Side-chain recognition between a minibinder and MnmA

A tyrosine at the end of a helix, beside a loop rich in glycine, marks the site considered here on the tRNA-specific 2-thiouridylase MnmA. Its partner is a helical minibinder of 83 residues. Every structure and every verdict on binding is computed, not measured.

The target sequence is: MKLGVLFSGGKDSAYAAYLAKKAGHQLTCLISIVSENKESYMFHTPSISKVEKQAESMQIPIIIQKTKGKKEIELIDLEKAIVTAIKKYKIKGIITGAVQSVYQSSRIQKICNKLKIECFNPLWQKDENEYLQELIKNNFKIILTGVFAYPFDKNWLGRKIDKKFVEDISKLHKKYQISQLGEGGEFETFVLDCPLFKKELKIKSFRDFKEGENSFRREIEI

The starting binder is: HETEPERLRRLGHEAAESPFQVKDEDIIQALRAVGLHDLAAEYQAAYDAVESGKGDEVADVYALNRVRKRAGEALDEYFEANE

Predicted structure:
């Protein structure tokens, strides 16, 4: 089936896309919603240049839909982007990286029902540890670009999701109820490489910002 | 010029999607405003326990993080049900 991918550039959308391709579907286009301001709350929005470089490495065309960041306007903008994907790329469904967000999955499903296309959530309610182990087993190169919960500190920025990360995040989960997948916004990720990529992305430079006592963000240039 | 109902709905959606990237005080206020008073009181107590620093740090942070997630789920369900 020809599928469009709701693509954030983070681990969830990339792994969901990988699973769909492995299941025999065609990844026909990427769809990225990009906020013109920081108030977008439905989509974790990377910079336009970053997702374009990921799409380039995947050799998959990308639809960039800008939004002004208010929740209901984001849904309208998402629908517009999906309509464009249907017309231009003849998609019959979309893939989301939704793991447990009922709000996100239900709203996206409503749009897909209206547009008479399928909606797939390959990661829905996946076991957190199993998910992380699969990322490592399948050679995903993923770094943390943001941390936003006690007891994270700036030293977590740029860490790879590797065996050490899985051990450390499991300990934080047991002690503090931190999601091992960052599903509550505890951390954010960026994919530098995976089996969908033809070429690993290289970080040219980065800047780190402190946003609060346990809130740090790494802005990368690739 | 966001109205109060629009603000509460936005805060609810923020808490549902990213409970760790919202201001706790705003979400406690939103819970009270939609009538989820028991959960708001639990959240306030957990927040105060962490802010005081007088208790068991691990247990207090654990409780706060649990109620953050429950608040997000509860507001998500509220706004889905009450459109």
């Amino acid at each position: 089936m020809k599928l469009g991918v709701l693509f954030s550039g983070g681990k969830d959308s990339a792994y969901a896309a990988y699973l769909a391709k492995k299941a025999g579907h065609q990844l026909t286009c990427l769809i990225s919603i990009v906020s013109e301001n920081k108030e977008s709350y439905m989509f974790h929005t990377p910079s336009i240049s970053k997702v374009e470089k990921q799409a380039e490495s995947m050799q998959i065309p990308i639809i960039i839909q800008k939004t002004k960041g208010k929740k209901e306007i984001e849904l309208i903008d998402l629908e517009k982007a999906i309509v464009t994907a249907i017309k231009k790329y003849k998609i019959k469904g979309i893939i989301t990286g939704a793991v447990q967000s009922v709000y996100q999955s239900s709203r996206i499903q409503k749009i897909c029902n209206k547009l008479k296309i399928e909606c797939f959530n390959p990661l829905w309610q996946k076991d957190e540890n199993e998910y992380l182990q699969e990322l490592i087993k399948n050679n995903f190169k993923i770094i943390l670009t943001g941390v936003f919960a006690y007891p994270f500190d700036k030293n977590w920025l740029g860490r790879k999701i590797d065996k050490k990360f899985v051990e450390d995040i499991s300990k934080l989960h047991k002690k503090y109820q931190i999601s091992q997948l960052g599903e509550g916004g505890e951390f954010e990720t960026f994919v530098l490489d995976c089996p969908l990529f033809k070429k690993e992305l290289k970080i040219k430079s980065f800047r780190d910002f402190k946003e609060g006592e346990n809130s740090f963000r790494r802005e990368i240039e690739i | 010029h966001e109205t109060e109902p629009e603000r509460l709905r936005r805060l609810g959606h923020e808490a549902a999607e990213s409970p760790f990237q919202v201001k706790d005080e705003d979400i406690i206020q939103a819970l009270r405003a939609v009538g989820l008073h028991d959960l708001a009181a639990e959240y306030q107590a957990a927040y105060d326990a962490v802010e005081s620093g007088k208790g068991d740090e691990v247990a207090d942070v654990y409780a706060l993080n649990r109620v953050r997630k429950r608040a997000g789920e509860a507001l998500d369900e509220y706004f889905e049900a009450n459109e």

That tyrosine is the target's Tyr176. Binder helix 4 lies along it and the target's Tyr150 and Gln177, then extends toward target Tyr103, which helix 1 also meets. A binder loop carrying Pro19, Phe20 and Gln21 covers target Gly184 and Gly185. Each step is compared with the reference, the best design so far, which is initially the starting binder.

With Glu57→Arg and Glu80→Asp in helix 4, the target is predicted to be engaged far worse than by the reference. Binder Glu57 originally hydrogen-bonds to target Tyr150 and Tyr176, while Glu80 forms a salt bridge with target Arg107. The variant cannot be placed reliably, so its contacts offer no explanation.

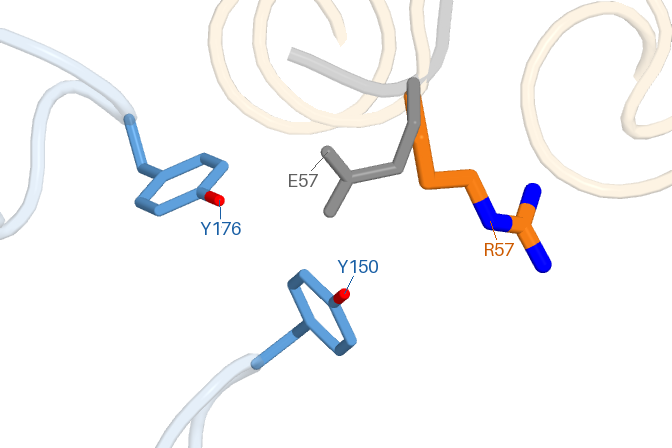
Glu57→Arg is laid onto the earlier pose beside target Tyr150 and Tyr176, with the old side chain gray, the new one orange and target residues blue. Throughout, dashed lines are the polar contacts of just the one model drawn; a bond that most other predictions lack is treated as absent in the text.

The next step makes Glu57→Lys and Glu80→Leu, and predicted binding improves greatly. Lys57 rests against target Tyr150 without the former hydrogen bonds, and Leu80 trades the salt bridge for glancing contact with target Val102, Tyr103 and Ser106. Hydrocarbon surface may suit these tyrosines better than a carboxylate does, though neither substitution can be credited alone. Both enter the reference.

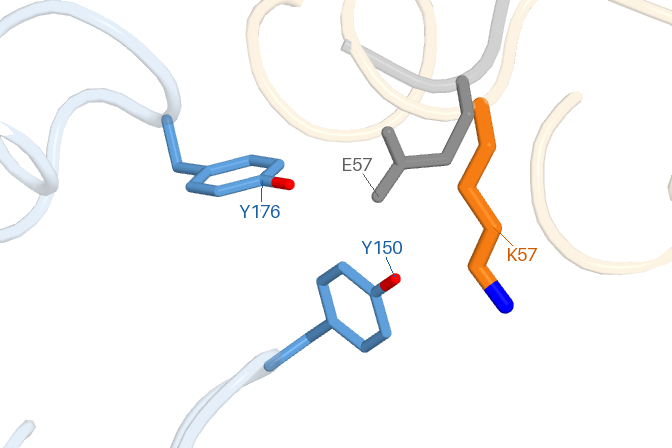
Glu57→Lys is shown with target Tyr150 and Tyr176.

For Lys57→Leu with Asn65→Ile, the computed verdict is strongly destabilizing for binding. In the reference, Lys57 lies on target Tyr150 and Asn65 hydrogen-bonds to the backbone of target Tyr176. An isoleucine side chain cannot make that bond, a plausible cost, but no dependable pose emerges and either change could be responsible.

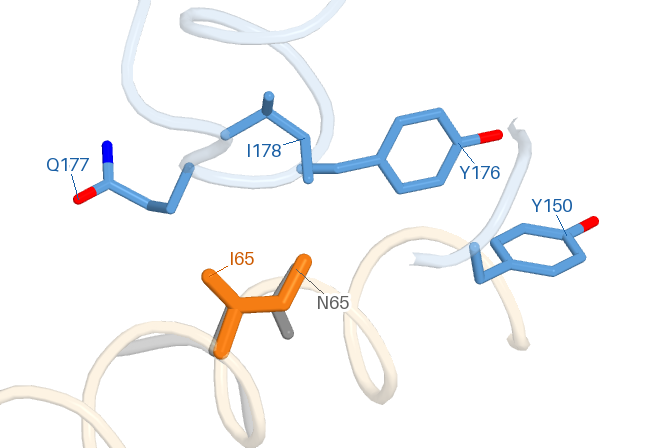
Asn65→Ile is laid onto the earlier pose near target Tyr150, Tyr176, Gln177 and Ile178.

With Gln21→Ser in the loop and Asn82→Ser in helix 4, modelled engagement is far poorer. Binder Gln21 lies against target Phe148 and hydrogen-bonds to Glu188 and the Gly185 backbone, whereas Asn82 has no lasting contact. The variant's placement is uncertain, but serine is probably too short to reach the glutamine's partners.

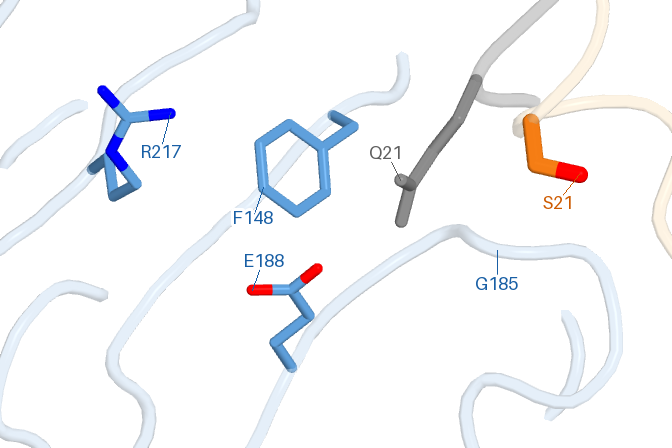
Gln21→Ser is shown with target Phe148, Gly185, Glu188 and Arg217.

When the substitutions are Gln21→Asn and Asp76→Met, predicted binding worsens sharply. Asparagine keeps the amide but shortens its reach by a methylene. In helix 4, methionine cannot reproduce the hydrogen bonds from Asp76 to the backbone of target Val102 and Tyr103. Without a trustworthy pose, both remain possible causes.

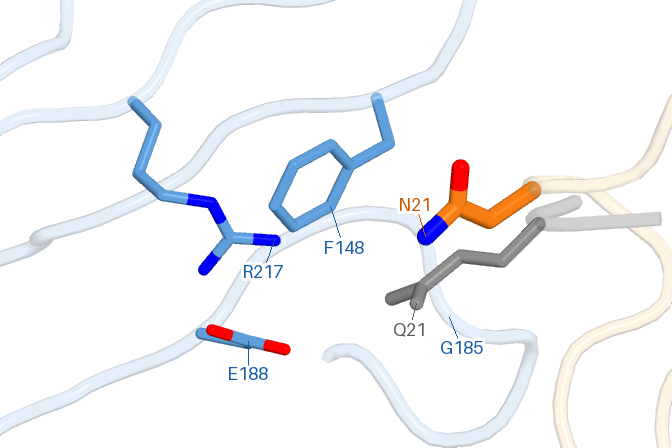
Gln21→Asn is shown with target Phe148, Gly185, Glu188 and Arg217.

The pair Glu2→Met and Arg66→Val is computed to stabilize binding. Position 2, near the binder's amino terminus, holds no steady contact in either form. Arg66 in helix 4 has none in the current reference either, but Val66 settles against target Gln177. This compact contact is the likelier source of the gain, and both substitutions are carried forward.

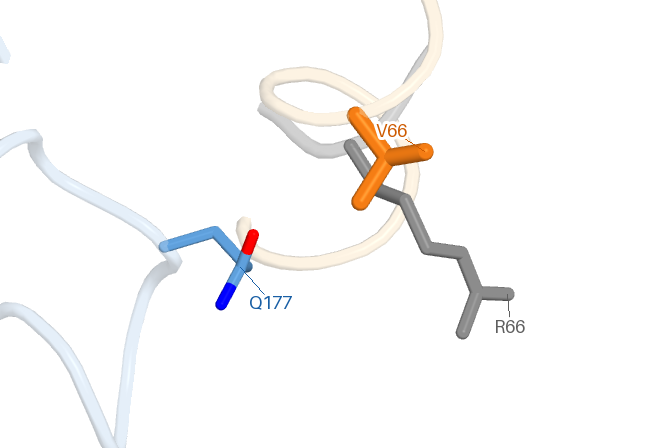
Arg66→Val is shown with target Gln177.

With Phe20→Lys in the loop and Glu83→Asp at the carboxyl terminus, the target is expected to be held far more weakly. Phe20 covers target Ala149 and Gly184 through Glu186, its backbone hydrogen-bonded to that of Gly184. Lys20 touches only Gly185, and neighboring Gln21 loses its hold on target Phe148 and Gly185, suggesting that the ring helps seat the whole loop. Asp83 meanwhile exchanges a salt bridge with target Arg107 for contact and a hydrogen bond with Tyr103.

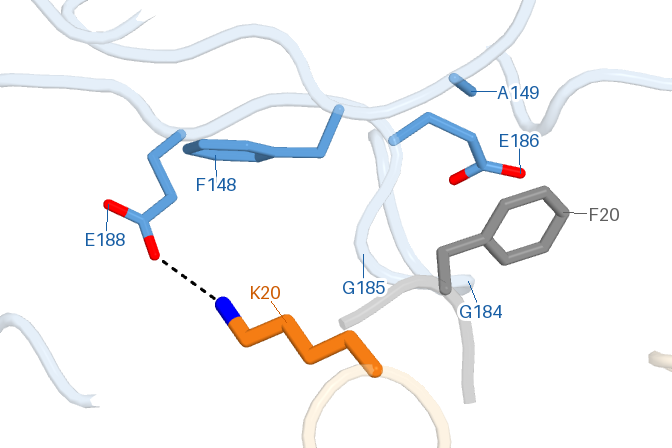
Phe20→Lys is shown with target Phe148, Ala149, Gly184, Gly185 and Glu186.

The following step combines Met2→Glu with Asp76→Gly, and predicted binding improves. The restored Glu2 grazes target Lys71, which binder His13 now leaves. Gly76 only brushes target Tyr103, giving up the aspartate's hydrogen bond to that backbone and its salt bridge with target Arg107. Binder Leu80, however, now lies firmly against target Tyr103 and Ser106, so removing a side chain may let helix 4 settle closer. This variant becomes the reference.

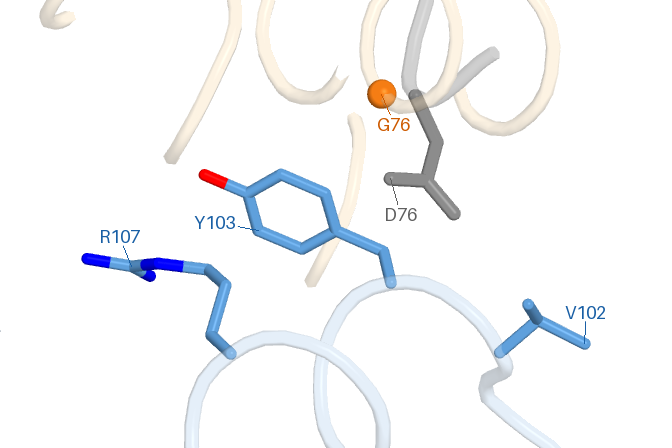
Asp76→Gly is shown with target Val102, Tyr103 and Arg107.

For Tyr62→Phe with Lys69→Glu, both in helix 4, the modelled effect on binding is destabilizing. Phe62 still lies on target Tyr176 and Gln177 but loses the hydrogen bond to Gln177. Glu69 gives up the lysine's bond to the Gln177 backbone and brings a negative charge near target Glu186. Lost bonding and repulsion may both contribute.

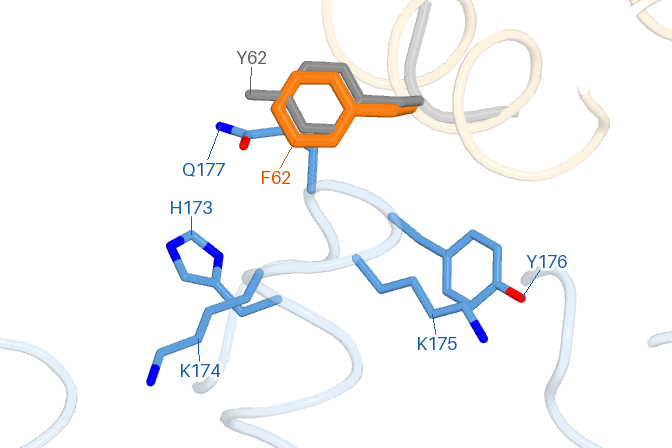
Tyr62→Phe is shown with target His173 through Gln177.

With Val61→Ile and Tyr62→Lys in place, the target is predicted to be engaged about as well as by the reference, which stands. Ile61 keeps the valine's contacts with target Tyr150 and Tyr176. Lys62 runs along target Tyr176 and Gln177 without the hydrogen bond, its long chain apparently standing in for the ring. New contacts elsewhere, including a salt bridge from binder Arg9 to target Glu72, may offset a loss.

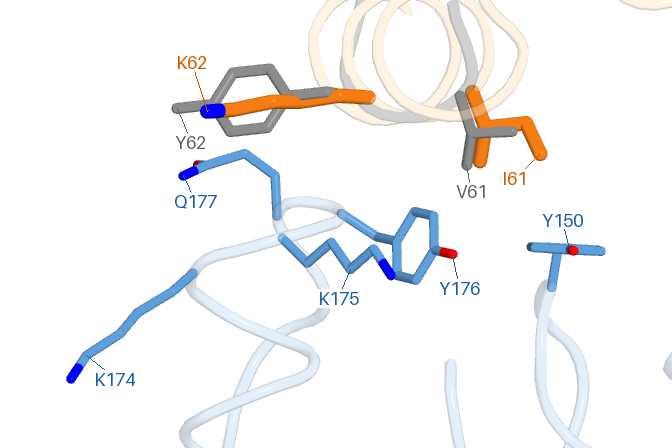
Tyr62→Lys and Val61→Ile are shown with target Tyr150, Tyr176 and Gln177.

When the changes are Glu17→Ile in helix 1 and Gln21→Arg in the loop, predicted binding holds, and neither is adopted. Ile17 stays on target Tyr103, shedding both a salt bridge with Arg107 and an unfavorable approach to Glu74, effects that may cancel. Arg21 keeps contact with target Phe148 and Gly185 and replaces the glutamine's hydrogen bonds with a salt bridge to Glu188. Set beside serine and asparagine, it suggests that reach matters here.

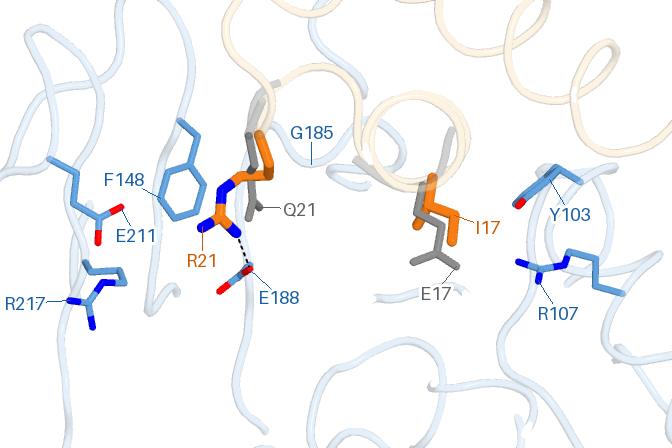
Gln21→Arg and Glu17→Ile are shown with target Tyr103, Arg107, Phe148, Gly185 and Glu188.

The pair His1→Arg and His13→Ser is computed to be about neutral for binding, leaving the reference unchanged. The binder's first residue finds no stable partner either way. In helix 1, His13 leans on target Tyr103 and hydrogen-bonds to it. Ser13 loses the packing but bonds to both Tyr103 and Arg107, while binder Phe79 comes against Tyr103, apparently an even exchange.

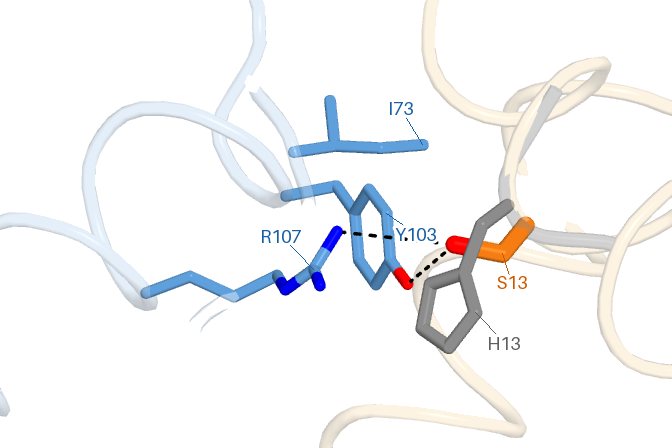
His13→Ser is shown with target Ile73, Tyr103 and Arg107.

With Glu6→Trp in helix 1 and Phe20→Leu in the loop, modelled engagement falls far below that of the reference. Trp6 turns a faint contact with target Lys71 into a fuller one, and Leu20 retains the phenylalanine's partners and backbone hydrogen bond. Elsewhere, binder Gln21 no longer rests on target Gly185, and Lys69 loses its bond to target Gln177. Leucine may seat the loop less well than a flat ring, but the contacts only partly explain so large a loss.

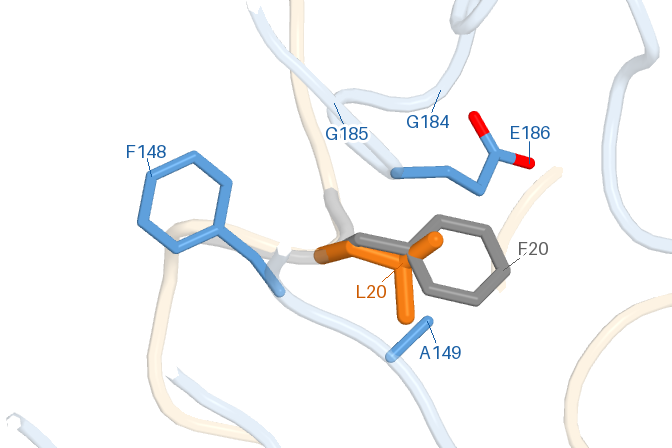
Phe20→Leu is shown with target Phe148, Ala149, Gly184, Gly185 and Glu186.

Another step pairs Glu2→Gln with Tyr62→Ile, and predicted binding worsens greatly. Gln2 drops the slight contact with target Lys71. Ile62 meets target Lys175 and Tyr176, abandoning the tyrosine's packing and hydrogen bond with Gln177, and the binder shifts on the target. A short, β-branched side chain may be unable to span this surface.

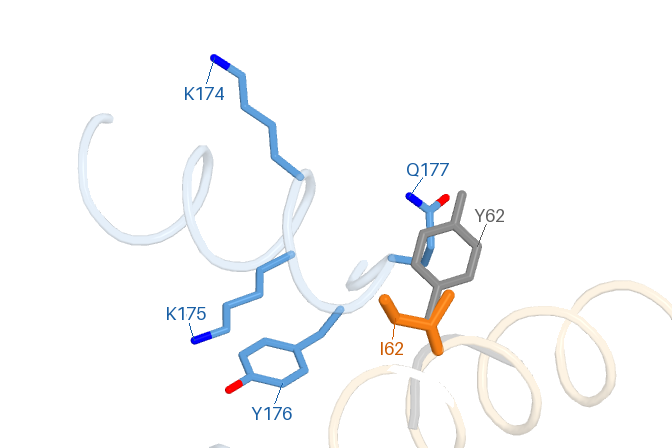
Tyr62→Ile is shown with target Lys174 through Gln177.

For Ser18→Ala with Tyr62→Arg, the computed verdict is roughly neutral, and the reference is retained. Binder loop position 18 skims target Gly184 and Gly185 in both forms. Arg62 lies along target Tyr176 and Gln177, hydrogen-bonding to the backbone of Lys174 and Lys175 instead of to Gln177. As with lysine, length and a polar tip appear to serve in place of tyrosine.

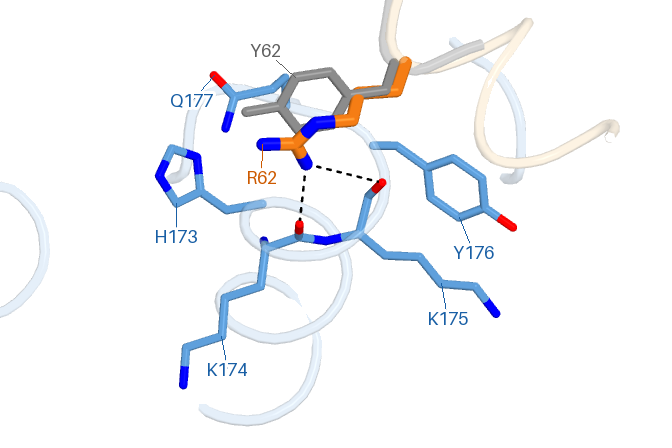
Tyr62→Arg is shown with target His173 through Gln177.

The best design of the series carries Glu57→Lys, Arg66→Val, Asp76→Gly and Glu80→Leu. It is predicted to bind far better than the start, with a confidently modelled interface.

Its sequence is: HETEPERLRRLGHEAAESPFQVKDEDIIQALRAVGLHDLAAEYQAAYDAVESGKGDKVADVYALNVVRKRAGEALGEYFLANE

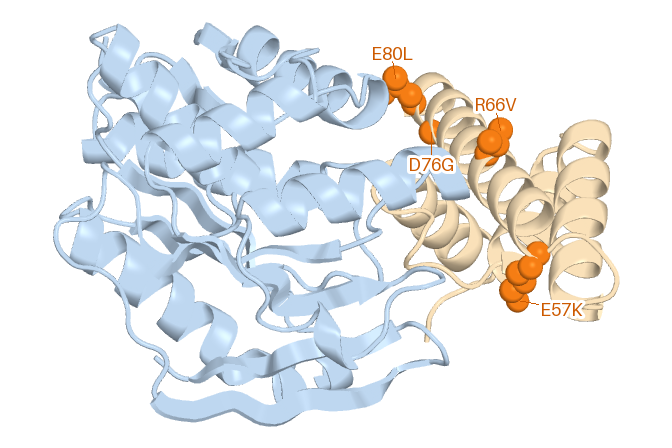
The whole final complex is shown with the target pale blue, the binder pale orange and side chains that differ from the start as orange spheres.

The predictions favor a binder loop with aromatic Phe20 over the target's glycines and a long polar residue at 21, glutamine or arginine, reaching target Glu188. Along helix 4, they favor Lys57 and valine or isoleucine at 61 against target Tyr150, and tyrosine, lysine or arginine at 62 across target Tyr176 and Gln177. Binder Val66 adds packing there, while Asn65 and Lys69 bond to the target backbone. Near target Tyr103, the preferred combination is Gly76 with hydrophobic Leu80, and binder positions 13 and 17 appear more tolerant.

Because the substitutions come in pairs, these assignments are inferences. With that caution, the predictions argue against replacing the ring at 20, shortening the side chain at 21, putting isoleucine at 62 or 65, or placing an acid at 69 beside the target's Glu186.